The target is a bacterial WGR domain-containing protein.

Target sequence: MSPEPICLRFENVTPPHRKFYEVEVELSLFYPKRLVRRWGRIGARRPRSIRMVMSDPSELARQIGLIAQRRRQHGYQTVVEVRLPVIEASAA

Starting minibinder: MSKKEKKFEKLDKIANSILLAQVVLLYLIFTGKISSKKAKKQFKKIKKNVEKFLKLVRNAKELSEKEKKAYIKAMEKRFKIFKKAFEKLIKEME

Here is the predicted structure of the unmutated complex.
């Protein structure tokens, strides 16, 4: 599997708990879209992870937006933001 | 890796980038991080890239006709869904 994920990362570095929260989207032309959520202590070897299957791109985008809002409400800072990709149809 | 497998990998990477752009654009609209004017510009870019992808698939000598039809059908279906979602959101912005 090789979809390029959307990666959005939040961190709350307020002592004594240093925590992160990540969102990735696994995209495939032939298979349902998957939303992957990971969280835990910064530097943890085995952070928690949940995968959710979503087929509707607008619902997927809405869920990412709601997650981002909730993380900021809980004192997380965005350290990796979602960006529009550069699409190179004739990559050499 | 065979020439055919390398071609599939290349096409899948391009397709996934297009699908990613679709989701990101909808996300930017939902979160208010893009203007209506800029969103329409990005939609046109995505549409152009879908057209380029379809042309690459049609011209791919490594693929059977069945494989080409599968890629074309899948991308056209995904773009149709994306276009409907985009048009609804843009109407609500304006």
């Amino acid at each position: 599997m090789s979809p390029e994920p959307i990666c959005l990362r939040f961190e709350n570095v307020t002592p004594p708990h240093r925590k992160f929260y990540e969102v990735e989207v696994e995209l495939s032309l032939f298979y349902p879209k998957r939303l992957v959520r990971r969280w835990g202590r910064i530097g943890a070897r085995r952070p928690r992870s949940i995968r959710m299957v979503m087929s509707d791109p607008s619902e997927l985008a809405r869920q990412i937006g709601l997650i981002a809002q909730r993380r900021r409400q809980h004192g997380y800072q965005t350290v990796v933001e979602v960006r529009l990709p550069v699409i190179e149809a004739s990559a050499a | 890796m065979s020439k055919k497998e390398k071609k599939f990998e290349k096409l899948d990477k391009i397709a996934n980038s297009i699908l990613l752009a679709q989701v990101v654009l909808l996300y930017l609209i939902f979160t208010g991080k893009i203007s209506s004017k800029k969103a329409k510009k990005q939609f046109k870019k995505i549409k152009k890239n879908v057209e380029k992808f379809l042309k690459l698939v049609r011209n791919a000598k490594e693929l059977s006709e069945k494989e080409k039809k599968a890629y074309i059908k899948a991308m056209e279906k995904r773009f149709k869904i994306f276009k409907k979602a985009f048009e609804k959101l843009i109407k609500e912005m304006e």

All structures and binding outcomes here are predictions from computed models, not measurements.

## Step 1

Y27R/K33F sends predicted binding sharply down from the starting design, the initial template. Binder Y27 lay against target A61, I64, G65 and V82, while binder K33 paired with target E81. The variant cannot be placed reliably, perhaps because it puts charge on a nonpolar patch and removes a salt bridge.

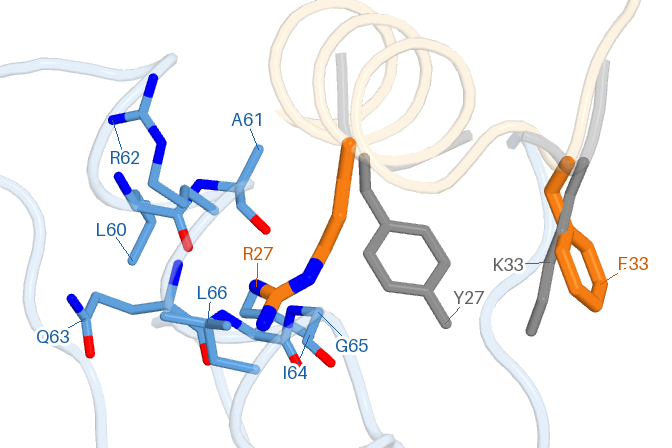
Y27R/K33F overlaid on the template pose near target A61, I64 and G65, with old side chains gray, new ones orange and target residues blue. Each close-up shows one of several predicted models, with close polar atoms joined by dashes; the description keeps to bonds found in a majority of the models.

## Step 2

Y27W/M75Y/R78Y seems to hurt modelled binding badly. In helix 3, binder M75 and R78 contacted target L29, and R78 hydrogen-bonded to that loop's backbone. With the binding position now uncertain, none of the three new rings can be singled out.

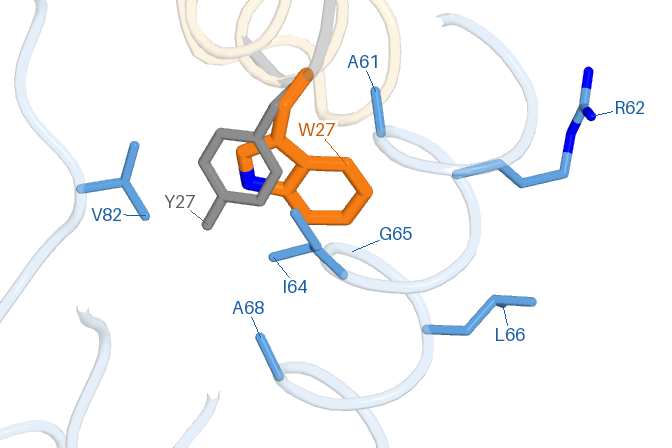
Y27W overlaid on the template pose near target A61, I64, G65 and V82.

## Step 3

L19A/A21G/K33M is predicted to be affinity-lowering, with no dependable pose. Binder L19 covered target L27, S28 and L29, and binder A21 met target P85. Smaller side chains offer less packing, glycine can destabilize a helix, and methionine cannot keep the salt bridge.

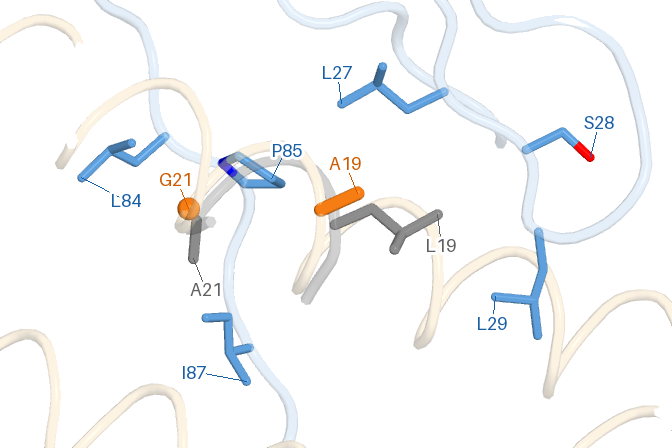
L19A/A21G near target L27, L29 and P85.

## Step 4

The N16V/Y27E/Y71W variant is a far weaker predicted binder than the template, and its placement is unresolved. Binder N16 touched target P3, and binder Y71 met target L29 and F30. Replacing the ring at 27 with a carboxylate beside nonpolar residues is one plausible cause.

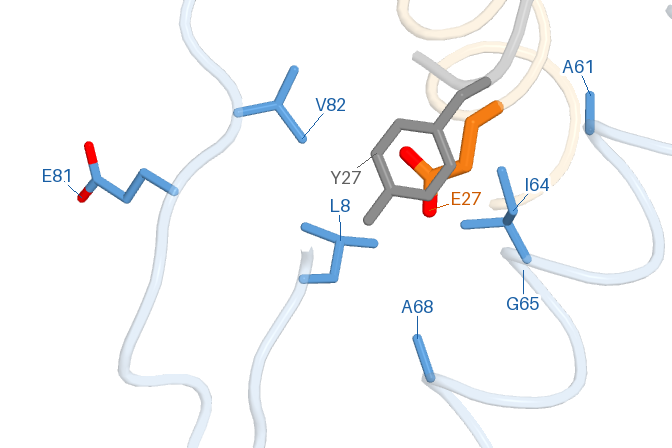
Y27E near target I64, E81 and V82.

## Step 5

Predicted affinity after L26T/T31Y is greatly reduced. Binder L26 rested on target P57 and S58, while binder T31 only grazed target G65. No reliable complex emerges; threonine may cover too little surface, or tyrosine may crowd the target helix.

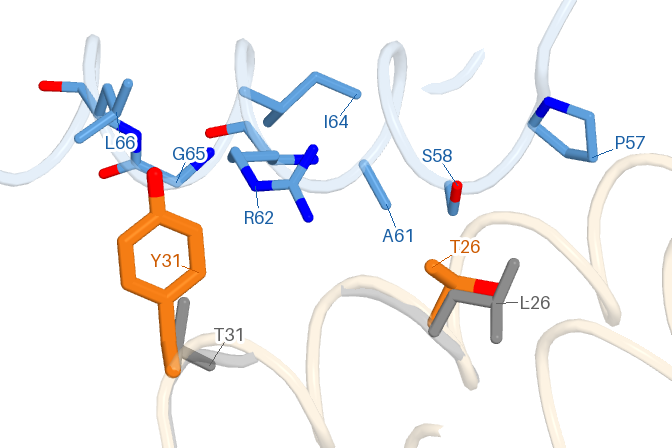
L26T/T31Y overlaid on the template pose near target P57, S58 and G65.

## Step 6

L20Y/L25Q leaves predicted binding flat, and the template stays. Binder Y20 keeps leucine's contacts with target I6 and L27, trades P85 for E4, P5 and V25, and hydrogen-bonds to the L27 backbone. Binder N16 loses target P3, and position 25 remains peripheral. Gains and losses may cancel.

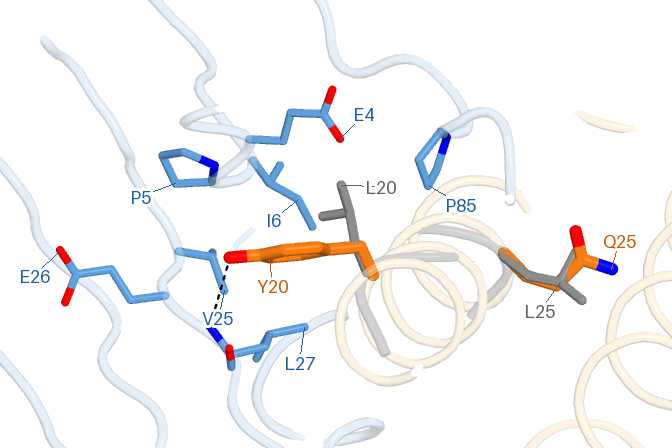
L20Y/L25Q near target E4, I6, V25 and L27.

## Step 7

L20Q/F30Q appears very damaging to modelled binding, leaving the pose uncertain. Binder L20 sat among target I6, L27 and P85, and binder F30 lay along target R62. Polar glutamines probably replace these greasy surfaces poorly.

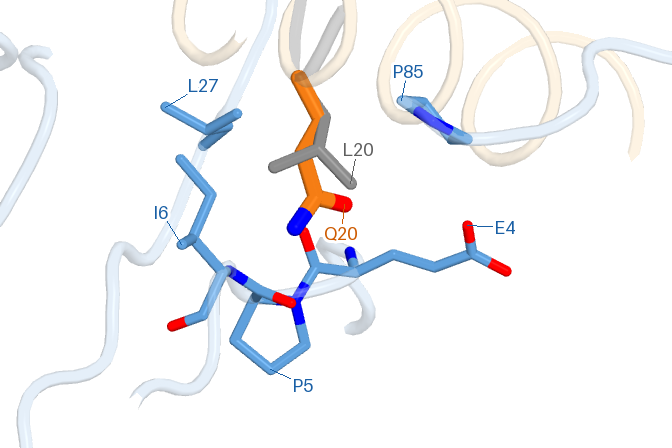
L20Q overlaid on the template pose near target I6, L27 and P85.

## Step 8

N16D/S17Q/R78Y is predicted to be affinity-enhancing and becomes the template. Binder D16 still touches target P3. Binder Q17 keeps target I87 and reaches the E88 backbone with a hydrogen bond, while binder K13 gains a salt bridge to E88.

Binder Y78 gives up arginine's backbone bonds but lies against target L29, K33, D56 and P57, hydrogen-bonding to K33. Removing a positive charge beside that lysine may help, though no mutation is isolated. R78Y was also present in step 2, so its partners evidently matter.

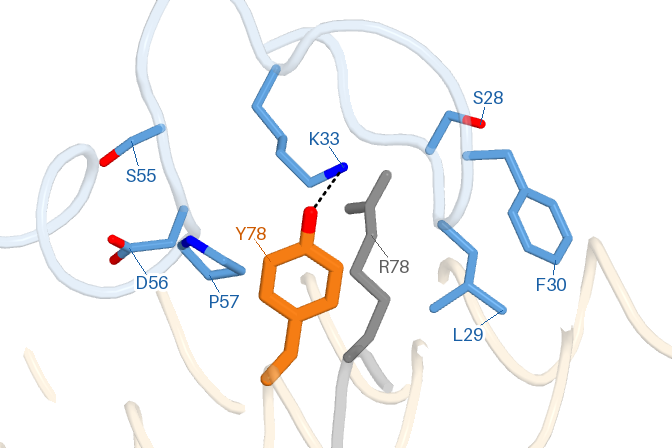
R78Y near target L29, K33, D56 and P57.

## Step 9

The Y27W/A70Y variant is a much weaker predicted binder, with no trustworthy placement. In this template, binder Y27 contacts target L8, I64, G65 and V82 and hydrogen-bonds to E81; binder A70 meets target F30. Either larger ring may fail to fit.

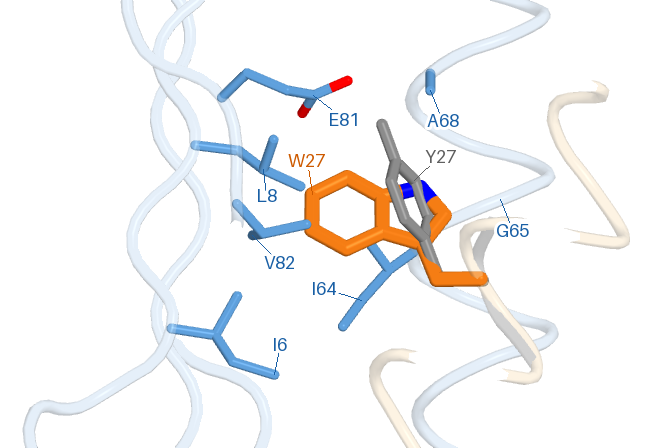
Y27W overlaid on the template pose near target L8, I64, E81 and V82.

## Step 10

Predicted affinity after L26V/K33E falls steeply, and the pose is undetermined. Valine shortens the binder side chain that met target S58 and A61. Glutamate at binder 33 would be expected to repel target E81, the former salt-bridge partner.

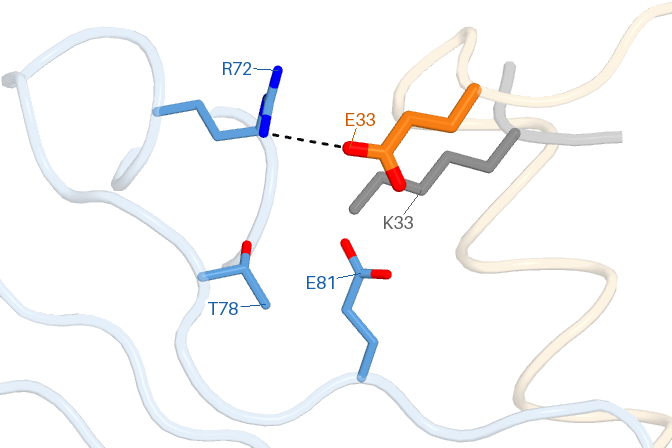
K33E near target R72, T78 and E81.

## Step 11

I14V/L19F takes predicted binding far below the template. Binder V14 retains target A89. Binder F19 keeps target P57 but exchanges L29 for L27, K33 and L60, and binder V23 loses target L27. The ring may disturb neighboring packing, though the contacts do not clearly explain so large a drop.

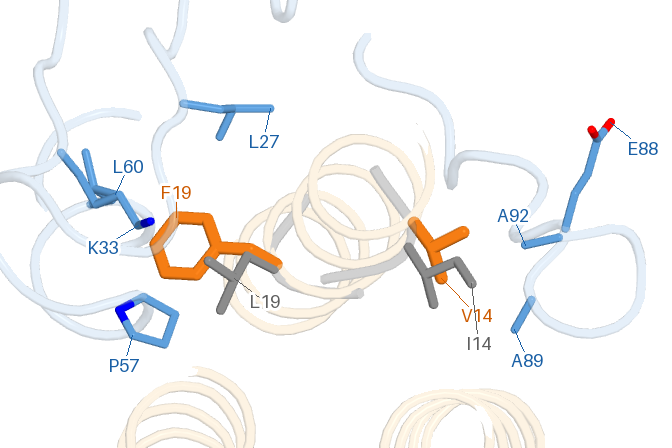
I14V/L19F near target L27, P57, L60 and A89.

## Step 12

E9A/F30Y seems to help modelled binding and is carried forward. Binder position 9 has no steady target contact before or after. The ring at binder 30 shifts from target G65, L66 and Q69 to A61 and R62. That seating may suit tyrosine, but an indirect effect of E9A remains possible.

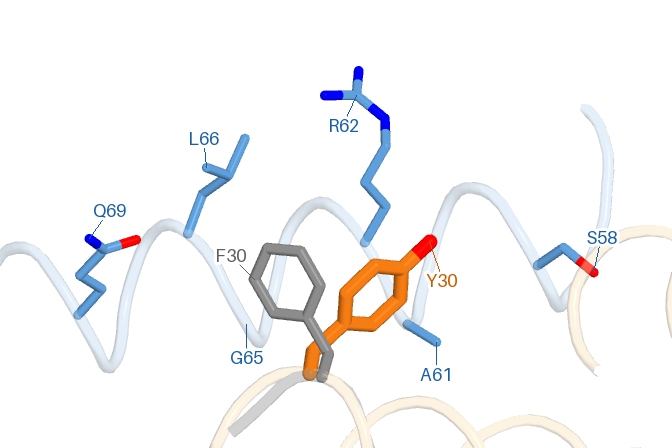
F30Y near target A61, R62, G65 and Q69.

## Step 13

K38E/N49H is predicted to be affinity-preserving and is not retained. In helix 2, binder position 38 makes no lasting target contact, and H49 touches target I87 just as asparagine did.

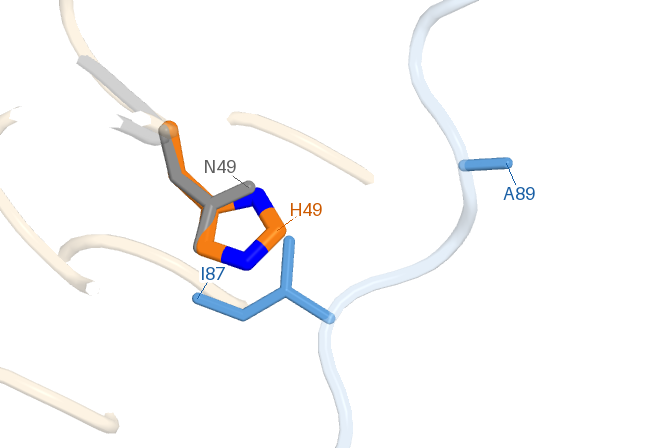
N49H near target I87 and A89.

## Step 14

The K69Q/A74E variant is a roughly equivalent predicted binder, so the template stands. Binder position 69 stays off the interface. Binder E74 keeps alanine's contacts with target L29 and F30, perhaps leaving its charge in solvent.

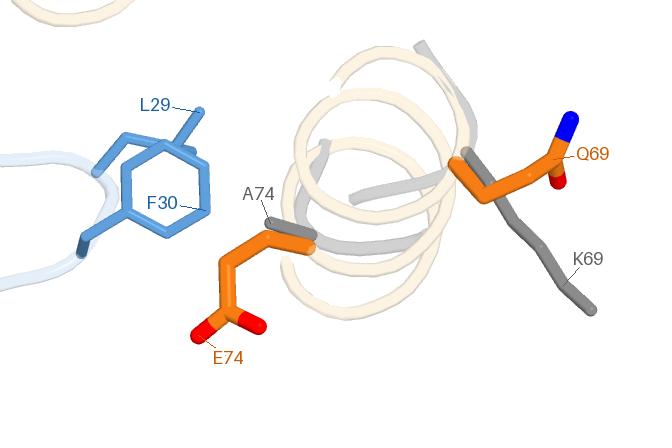
K69Q/A74E with target L29 and F30.

## Step 15

Predicted affinity after L28R/N49H is improved, giving a new template. Binder R28 preserves leucine's contact with target L84 and adds a hydrogen bond to the V82 backbone; binder H49 stays on target I87. Binder V23 and V24 lose some packing, including target I6. Since N49H accompanied no change in step 13, arginine is the likelier contributor.

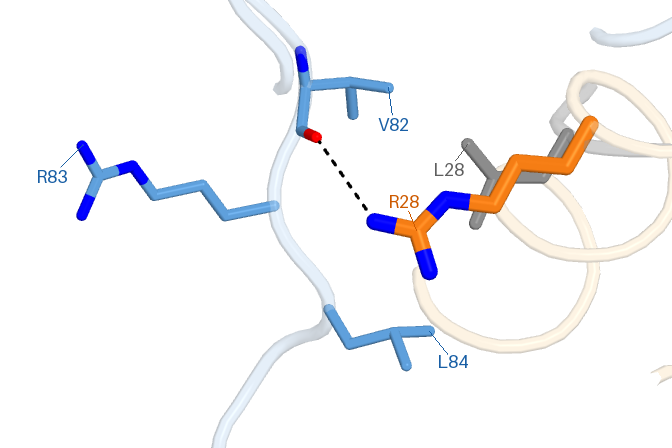
L28R near target V82, R83 and L84.

## Step 16

I14V/A21L/K33Y brings predicted binding down heavily. Binder V14 loses target E88 and A89, and binder Y33 trades the E81 salt bridge for contact with target R72. Binder L21 spreads from target P85 onto L84 and I87 but may push the chains apart: binder Q17 loses its E88 bond, and binder V24 and Y27 lose target V82.

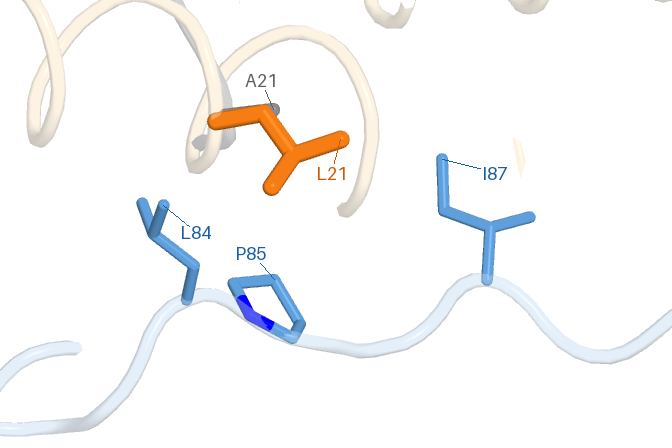
A21L near target L84, P85 and I87.

## Step 17

Y27R/Y78I looks severely harmful to modelled binding, and no reliable pose remains. The mutations remove two binder rings that combined broad packing with hydrogen bonds, to target E81 and K33 respectively. Neither replacement offers the same shape.

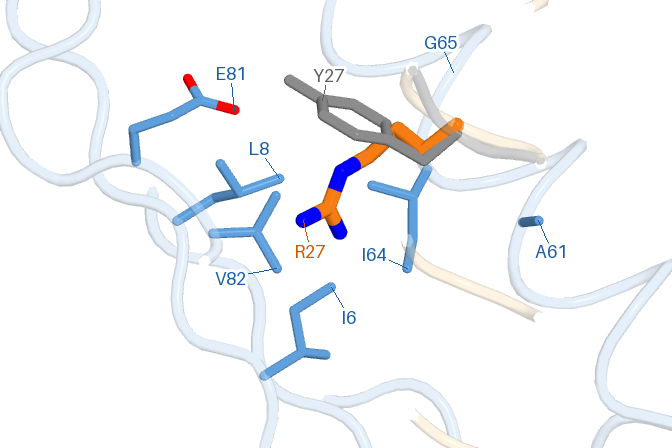
Y27R overlaid on the template pose near target L8, I64, E81 and V82.

## Step 18

Q17Y/A21I is predicted to be affinity-lowering. Binder Y17 contacts target P85 and I87 but lacks glutamine's bonds to the V86 and E88 backbone. Binder I21 still meets only P85, while binder I18 and Y27 lose target I87 and V82 respectively. Lost hydrogen bonds and crowding may both contribute.

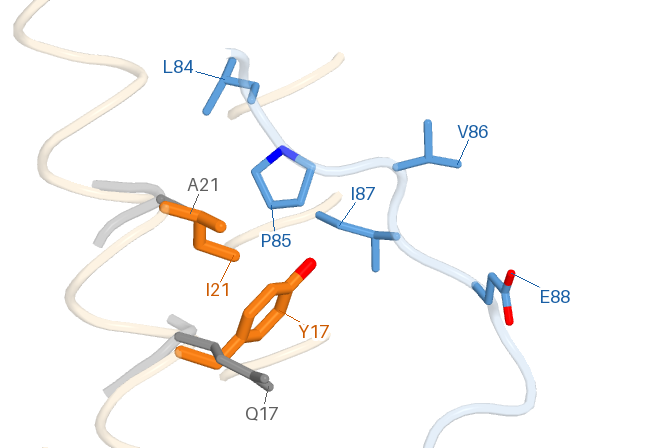
Q17Y/A21I near target P85, V86, I87 and E88.

## Final design and target preferences

The best design comes from step 15 and carries E9A/N16D/S17Q/L28R/F30Y/N49H/R78Y. It has a confidently modelled interface and is predicted to bind far better than the start.

Final sequence: MSKKEKKFAKLDKIADQILLAQVVLLYRIYTGKISSKKAKKQFKKIKKHVEKFLKLVRNAKELSEKEKKAYIKAMEKYFKIFKKAFEKLIKEME

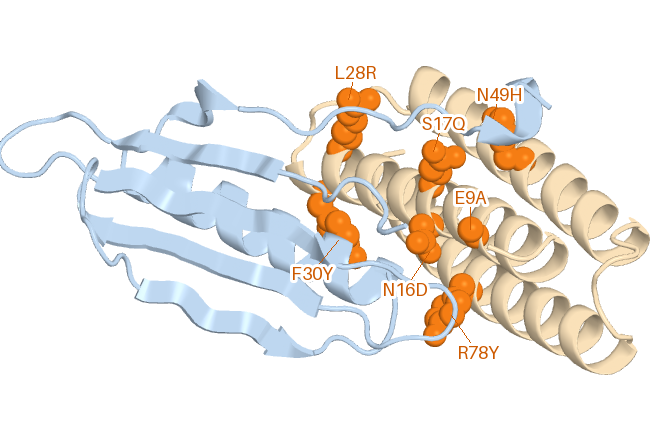
The final complex, with the target pale blue, the binder pale orange and side chains changed from the start as orange spheres.

The predictions favor a largely nonpolar face on binder helix 1: I14 against target A89, L19 against L29 and P57, leucine or tyrosine at 20 against I6 and L27, L26 against A61, and a small A21 against P85. Binder Y27 appears central, covering target I64, G65 and V82 while bonding to E81. Binder Y30 supplies a ring beside target R62, and binder Y78 another beside target K33 and P57.

Around this core, the models favor binder Q17 and R28 bonding to exposed backbone between target V82 and E88, and binder K13 and K33 pairing with target E88 and E81.

Every variant replacing binder L19, A21, L26, Y27 or K33 fares worse. Those mutations always came with others, so the advice is an inference: avoid resizing the core side chains, putting charge at 27, or removing the positive charge at 33.